Designing a Nanobody Against a VRR-NUC Domain Protein

A tyrosine on a helix near the C-terminus of the target marked the binding site, where the starting nanobody reached it with all three of its CDR loops. The target was a VRR-NUC domain-containing protein from Pseudomonadota. All structures and effects on binding described here came from a structure prediction model, and none from the laboratory.

Target sequence: MLEKEIEKYLCDQIKKVGGTCEKFTSPNRRSVPDRLITLPFQPIFFVECKAPKKKPTEAQERDHQRRREMGVHVYVIDSKESVDTLLLYRLPVEGDYAH

Starting nanobody: QVQLVESGGGLVQAGGSLRLSCAASGNLYSINIYGWYRQTPGSQRELVATIEFRGGGGAGNTNYVDSVKGRFTISGDNAKNTVYLQMSSLKPEDTAVYYCNLLDIDERRGDLYSYWGQGTQVTVSS

Predicted complex (target, then binder):
């Protein structure tokens, strides 16, 4: 499975639940996370998409850690299963709107 | 690596009770969300209940789907990496294979892991 296919799956699933899945770039920084995710009534978070079993580069990991140290969530996905896991973790269970 | 083993399924009459157990083996990160799911032939697995543990010895945050609220209780024993589903007032429509799921989250790296058990059959006769 290609990285682009995993990224498409992520964005499709996010849109199904009323979220947005925007390409993230920064004119001043390289190696920023691939996607900025919004979900209704929840804090934003970032997602780095990789081909199966691939890891972020060292430069990417430094950028991700800087964001995490400031309390910003950055997740790494490399499969449809990891996308499904992310959604289970970040989406509210039935009737729960405040998380 | 991490393995989940469910137990406690069986045959019970309507109105009866069963207690399912799910034991996780292996090393876990600090955020762990256990879920009970159920599946009937020809349908997708559906969520029943979850319990979330963050960073240690809390009682865990629980959530339930509406169809089981007041009848099912999820609980956990952190020291044994084990969670339970106490099912009461069972109905024929609760008949399914029940699966335990574990989400194991590494916040330091942003890695997300999911594990599934083999399932345990629950059959509720009328």
């Amino acid at each position: 499975m290609l990285e682009k296919e995993i990224e498409k799956y992520l964005c499709d699933q996010i849109k199904k639940v009323g979220g947005t899945c925007e390409k993230f770039t920064s004119p001043n920084r390289r190696s920023v996370p691939d996607r900025l995710i919004t979900l209704p009534f929840q804090p934003i978070f970032f997602v780095e998409c990789k081909a199966p079993k691939k890891k972020p580069t060292e430069a990417q990991e430094r950028d991700h850690q800087r964001r995490r140290e400031m309390g910003v969530h950055v997740y790494v996905i490399d499969s449809k299963e990891s996308v499904d896991t992310l959604l289970l973790y970040r989406l509210p269970v039935e009737g729960d709107y405040a998380h | 690596q991490v393995q989940l083993v469910e137990s406690g399924g069986g045959l019970v009459q309507a109105g009866g009770s069963l207690r399912l157990s799910c034991a996780a083996s292996g090393n876990l990160y600090s955020i762990n969300i256990y879920g009970w799911y159920r599946q009937t032939p020809g349908s997708q697995r559906e969520l029943v209940a979850t319990i979330e543990f963050r960073g240690g010895g809390g009682a865990g945050n629980t959530n339930y789907v509406d169809s089981v609220k007041g009848r099912f209780t999820i609980s956990g024993d952190n020291a044994k990496n084990t969670v339970y589903l106490q099912m009461s007032s069972l109905k024929p429509e609760d008949t399914a294979v029940y699966y335990c799921n574990l989400l194991d989250i590494d916040e330091r790296r942003g890695d997300l892991y999911s594990y599934w058990g083999q399932g345990t059959q629950v059959t509720v006769s009328s």

Residues were numbered sequentially along each chain, without an antibody numbering scheme. The tyrosine, Tyr89, shared its helix with Thr85, Leu86 and Leu88. The target also offered a strand carrying Val74, Tyr75 and Val76, another helix bearing Arg68, and a loop with Val93 and Glu94. Every swap was made in the nanobody, and each mutant was compared with the template, meaning the best design so far.

Leu112His, in CDR3, ranked far worse than the starting design. The leucine had rested against the target's Tyr75, Thr85 and Leu86, spanning strand and helix. With histidine, the model could not place the nanobody reliably. A polar, flat ring probably suited this largely nonpolar patch poorly.

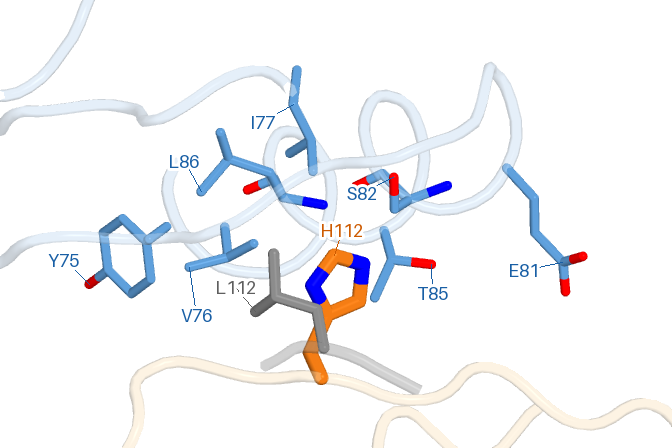
Leu112His laid onto the earlier pose near the target's Tyr75, Thr85 and Leu86, with the old side chain gray, the new one orange and target residues blue. In every panel, a dashed line is a polar contact in that particular model; the description keeps to bonds found in a majority of the models.

Ile105Asp + Asp111Ala, both in CDR3, was predicted to destabilize the complex greatly. Ile105 had leaned on the target's Tyr89, while Asp111 only grazed its Val76. No dependable pose emerged. A carboxylate against an aromatic ring was a plausible cause, but the swaps were not tested separately.

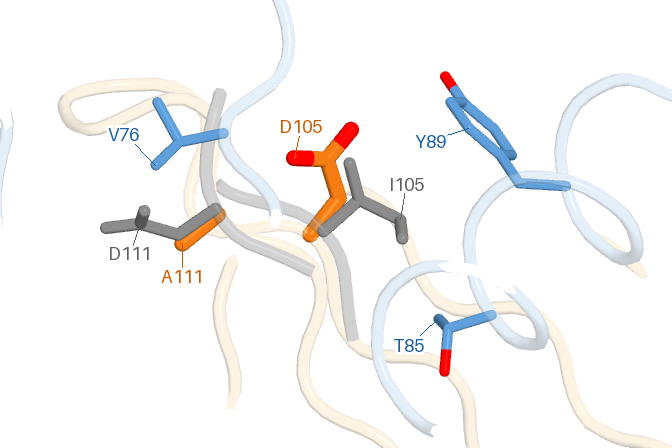
Ile105Asp + Asp111Ala laid onto the earlier pose, with the target's Val76, Thr85 and Tyr89.

Gly110Asn, also in CDR3, was predicted to bind far worse. The glycine had formed a backbone-to-backbone hydrogen bond with the target's Val76, and the mutant's position on the target became uncertain. Glycine allows close approach and unusual backbone angles, and the loop may have needed either here.

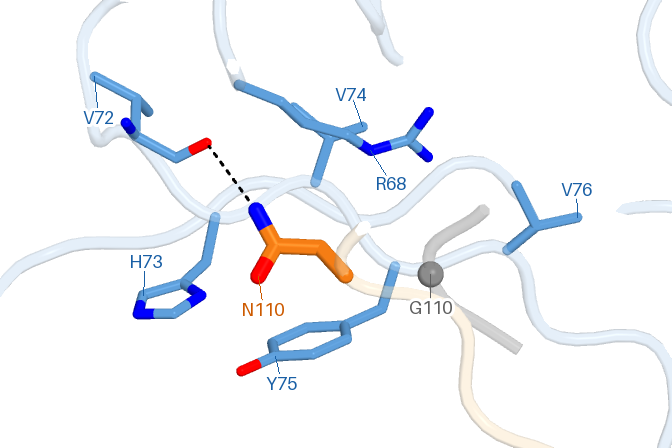
Gly110Asn beside the target's Arg68, Val74, Tyr75 and Val76.

Ile33Leu + Arg108Ser ranked better and became the template. In CDR1, Leu33 kept the contact with the target's Tyr89 and also reached its His99. In CDR3, Ser108 preserved the hydrogen bond to the target's Arg68, which ran through the backbone and needed no arginine side chain. Tyr89 gained a hydrogen bond from the nanobody's Glu52 and a contact with its Leu112, and the nanobody's Arg109 no longer sat near the target's like-charged Lys55. Better packing and less repulsion may both have helped, so neither swap could take sole credit.

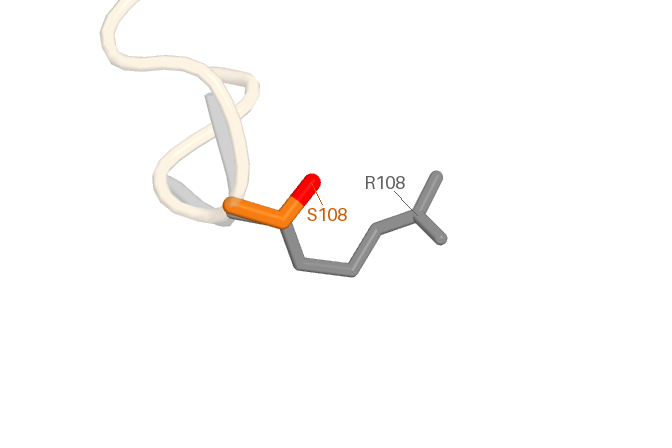
Arg108Ser, with no target residue near enough to be drawn.

Ile31Phe, in CDR1, ranked far below this template. Both side chains touched the target's Tyr89, but the neighboring contacts changed. The nanobody's Glu52 lost its hydrogen bond to the tyrosine, and Leu103 moved from that ring to the target's Thr85. Glu107 of CDR3 traded its backbone bond to Arg68 for a bond to Tyr89. The bulky phenyl ring apparently disturbed a crowded cluster.

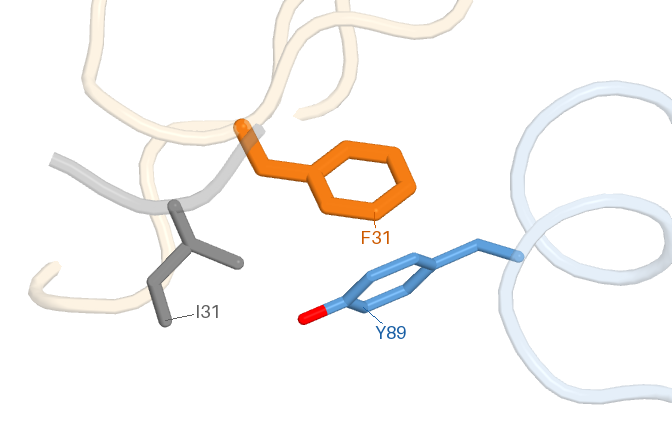
Ile31Phe next to the target's Tyr89.

Ser108Thr + Leu112Ser was predicted to bind much worse. Ser108 had bonded to the target's Arg68 through its backbone, and Leu112 had covered Tyr75, Thr85, Leu86 and Tyr89. The model found no convincing arrangement for the mutant. Small, polar serine probably left that patch unfilled, echoing the histidine result, although the threonine could have contributed.

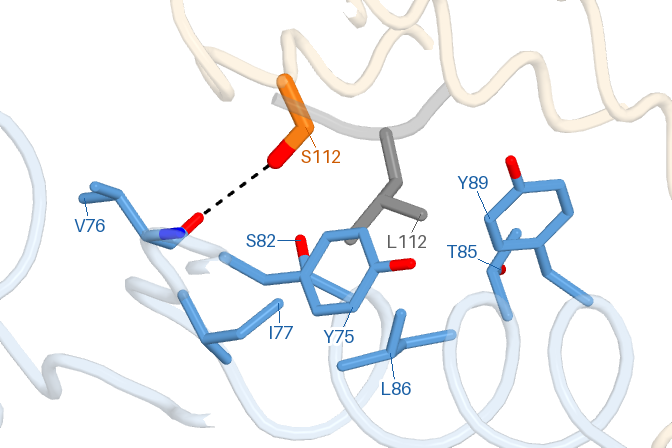
Leu112Ser among the target's Tyr75, Thr85, Leu86 and Tyr89.

For Leu103Asp + Leu112Ile, the prediction was a strongly destabilized complex. Leu103, in CDR3, had lain against the target's Leu88 and Tyr89, adjoining the patch held by Leu112, and the mutant had no trustworthy pose. Burying a charge on this nonpolar surface would be costly, though the changed branching at 112 might have hurt too.

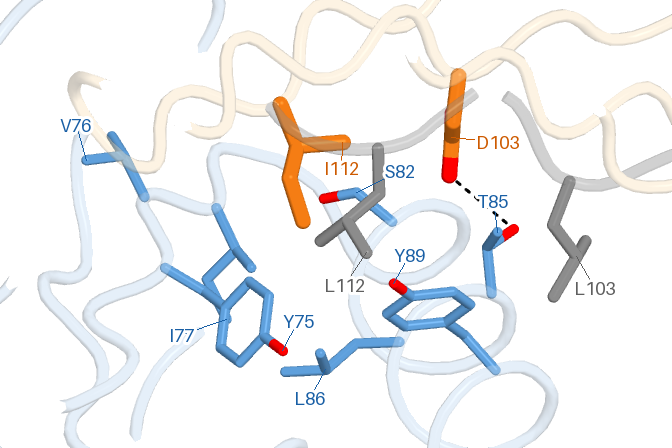
Leu103Asp + Leu112Ile with the target's Tyr75, Thr85, Leu86 and Tyr89.

Leu33Met was predicted to stabilize the complex and was carried forward. Methionine stayed on the target's Tyr89 and gave up the contact with His99, so the contacts alone did not explain the gain. Its flexible, sulfur-containing chain may have fitted the aromatic ring more comfortably than either branched residue.

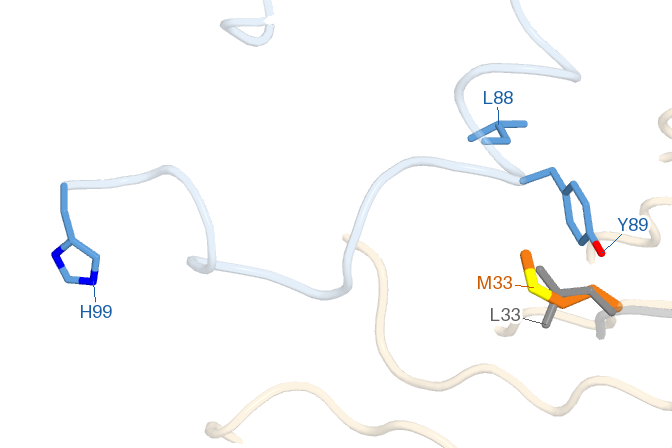
Leu33Met near the target's Leu88, Tyr89 and His99.

Leu103Ile + Asp111Leu ranked better again, and both swaps joined the template. Ile103 retained the target's Leu88 and Tyr89 and added Thr85. Leu111 settled against the target's Val76, which aspartate had hardly reached, and the nanobody's framework Tyr37 met Leu88. Meanwhile, Leu112 left Thr85, and Glu107 lost a hydrogen bond to the target's His73. Broader nonpolar coverage probably outweighed these losses, but each swap's share remained unknown.

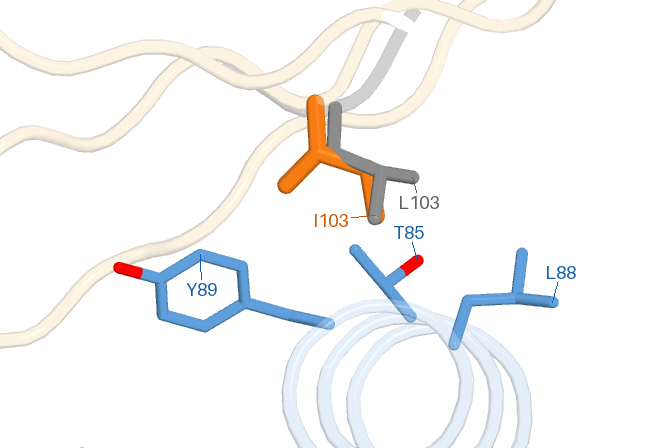
Leu103Ile against the target's Thr85, Leu88 and Tyr89.

Arg109Phe + Leu112Ile, both in CDR3, was predicted to bind worse. Phe109 kept the backbone bond to the target's Arg68 and added contact with its Glu61. Ile112 held Leu86 and Tyr89 but exchanged Tyr75 for Thr85, while the nanobody's Glu107 lost its backbone bond to Arg68. Isoleucine branches closer to the backbone than leucine and may have bridged helix and strand less well, though the phenylalanine could also have been responsible.

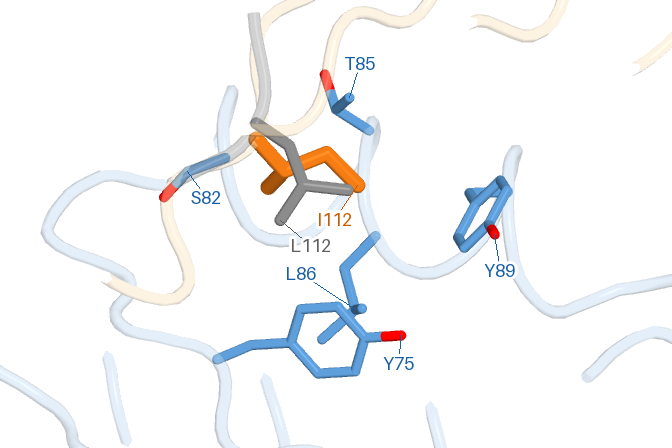
Leu112Ile with the target's Tyr75, Thr85, Leu86 and Tyr89.

Arg109Tyr + Gly110Leu ranked far worse. Both positions kept their backbone bonds, and both gained contacts: Tyr109 with the target's Pro56 and Glu61, and Leu110 with its Arg68, His73, Val74 and Tyr75. However, the pose shifted, and the nanobody's Glu107 lost its bond to Arg68. The target's Asp96 now formed a salt bridge with the nanobody's Lys69 but also lay near its like-charged Asp66. The extra bulk may have made its contacts at the cost of displacing the binder.

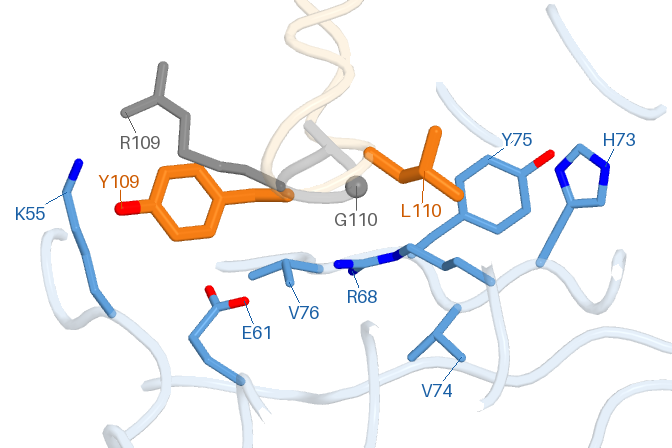
Arg109Tyr + Gly110Leu beside the target's Glu61, Arg68 and His73 through Val76.

Ser114Lys, in CDR3, left the ranking essentially unchanged and was not kept. Lysine touched the target's Thr85, as serine had. The position seemed to have room for a long, charged side chain without gaining anything from it.

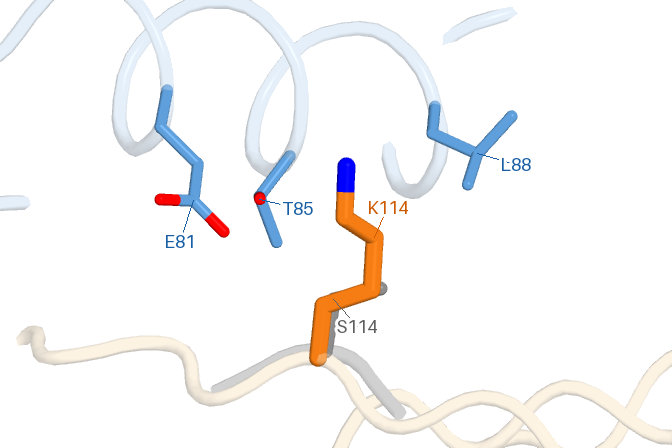
Ser114Lys near the target's Glu81, Thr85 and Leu88.

Arg109Lys + Gly110Asn was predicted to destabilize the complex severely. Lys109 preserved both the charge and the backbone bond to the target's Arg68. Asn110 hydrogen-bonded to Arg68 and to the backbone of Val74, and touched Tyr75, but glycine's pairing with Val76 disappeared. The nanobody's Glu107 also let go of Arg68, while Leu112 regained Thr85. Because Gly110Asn alone had already ranked far worse, it was the likelier cause.

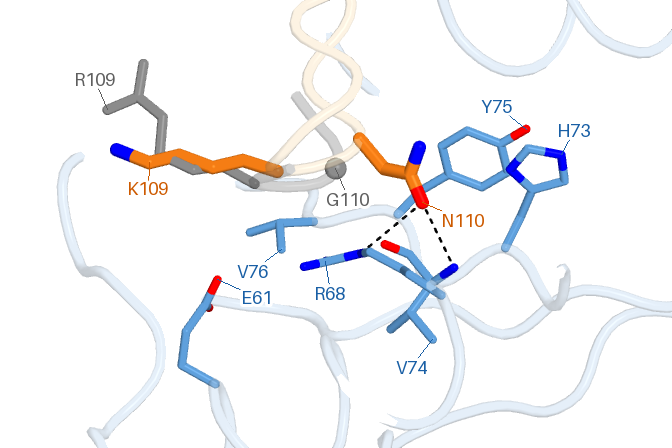
Arg109Lys + Gly110Asn with the target's Glu61, Arg68 and Val74 through Val76.

Gly110Lys + Ser114Asn also ranked much worse. The template had paired with the target's Val76 at 110 and touched its Thr85 at 114, whereas the mutant could not be positioned with confidence. Since 114 had tolerated a larger residue, suspicion fell on the lysine, which would add bulk and positive charge near the target's Arg68.

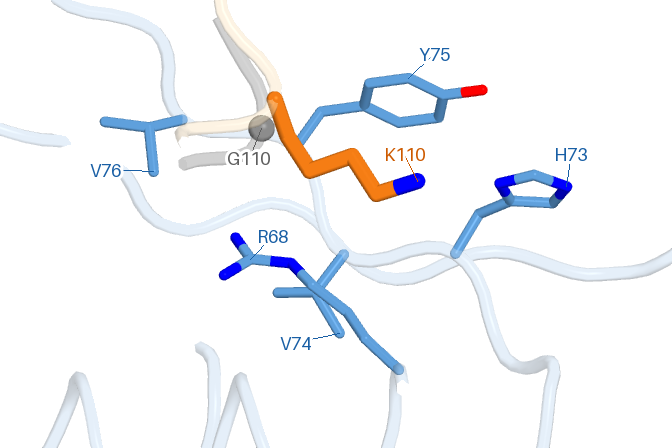
Gly110Lys beside the target's Arg68 and His73 through Val76.

Glu107Tyr + Gly110Gln, both in CDR3, gave far worse predicted binding. Tyr107 made no stable target contact where glutamate had bonded to Arg68 through its backbone. Gln110 kept the pairing with the target's Val76 and pressed against its Arg68, Val74 and Tyr75. The nanobody's Leu112 regained Thr85, but its Arg54, in CDR2, lost a hydrogen bond to Tyr89. Either swap could have mattered, yet the pattern suggested that keeping the Val76 bond did not make up for losing glycine.

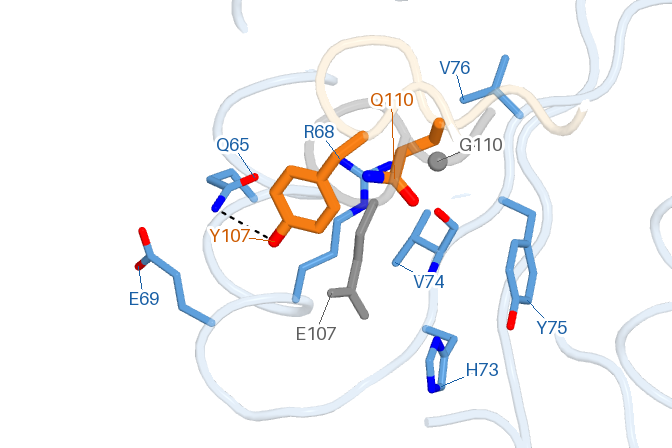
Glu107Tyr + Gly110Gln near the target's Gln65, Arg68 and Val74 through Val76.

Ile31Val, in CDR1, ranked about level with the template and was not adopted. By then Ile31 only brushed the target's Tyr89, and valine did the same. This position apparently tolerated a smaller side chain, whereas the larger phenylalanine had been disruptive.

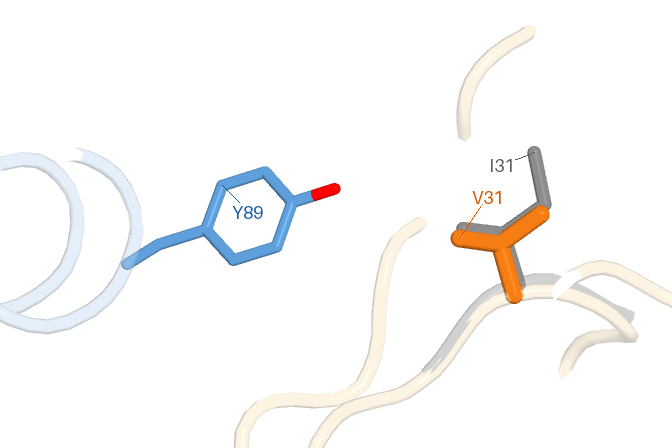
Ile31Val next to the target's Tyr89.

The best design overall carried Ile33Met + Leu103Ile + Arg108Ser + Asp111Leu. It ranked far better than the start, and its interface was predicted with confidence.

Final nanobody: QVQLVESGGGLVQAGGSLRLSCAASGNLYSINMYGWYRQTPGSQRELVATIEFRGGGGAGNTNYVDSVKGRFTISGDNAKNTVYLQMSSLKPEDTAVYYCNLIDIDESRGLLYSYWGQGTQVTVSS

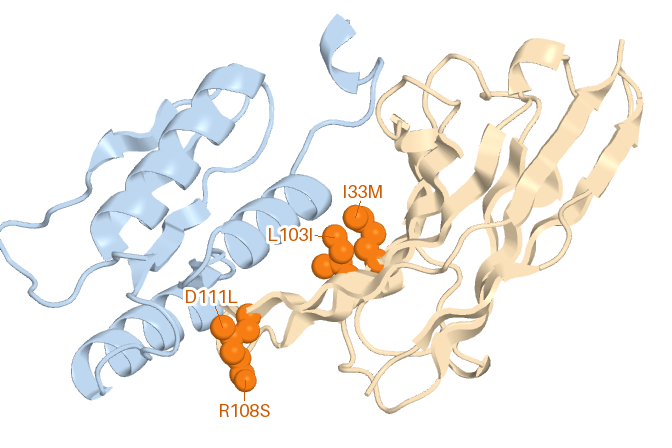
The whole final complex, with the target pale blue, the nanobody pale orange and the side chains that differ from the start as orange spheres.

Taken together, the predictions favored nonpolar side chains of moderate size around the target's Tyr89 and its helix: the nanobody's Met33, Ile103, Ile105 and Leu112, with Glu52 and Arg54 supplying hydrogen bonds to the tyrosine. Along the target's strand, they favored Gly110 pairing with the backbone of Val76, Leu111 covering its side chain, and Leu112 reaching Tyr75. The target's Arg68 was held by the backbone of nanobody residues 107 to 109, with serine sufficient at 108. Framework residues Tyr37, Leu47, Asn63 and Val65 extended the interface across the target's Leu88, Val93 and Glu94, but were never varied.

Positions 31 and 114 of the nanobody allowed some freedom, provided 31 stayed compact. The predictions argued against any side chain at 110, even one that added contacts, and against replacing Leu112, especially with a polar residue. On the weaker evidence of paired swaps, they also disfavored aromatic rings at 107 and 109, and negative charges at 103 and 105, where the target presented a nonpolar face.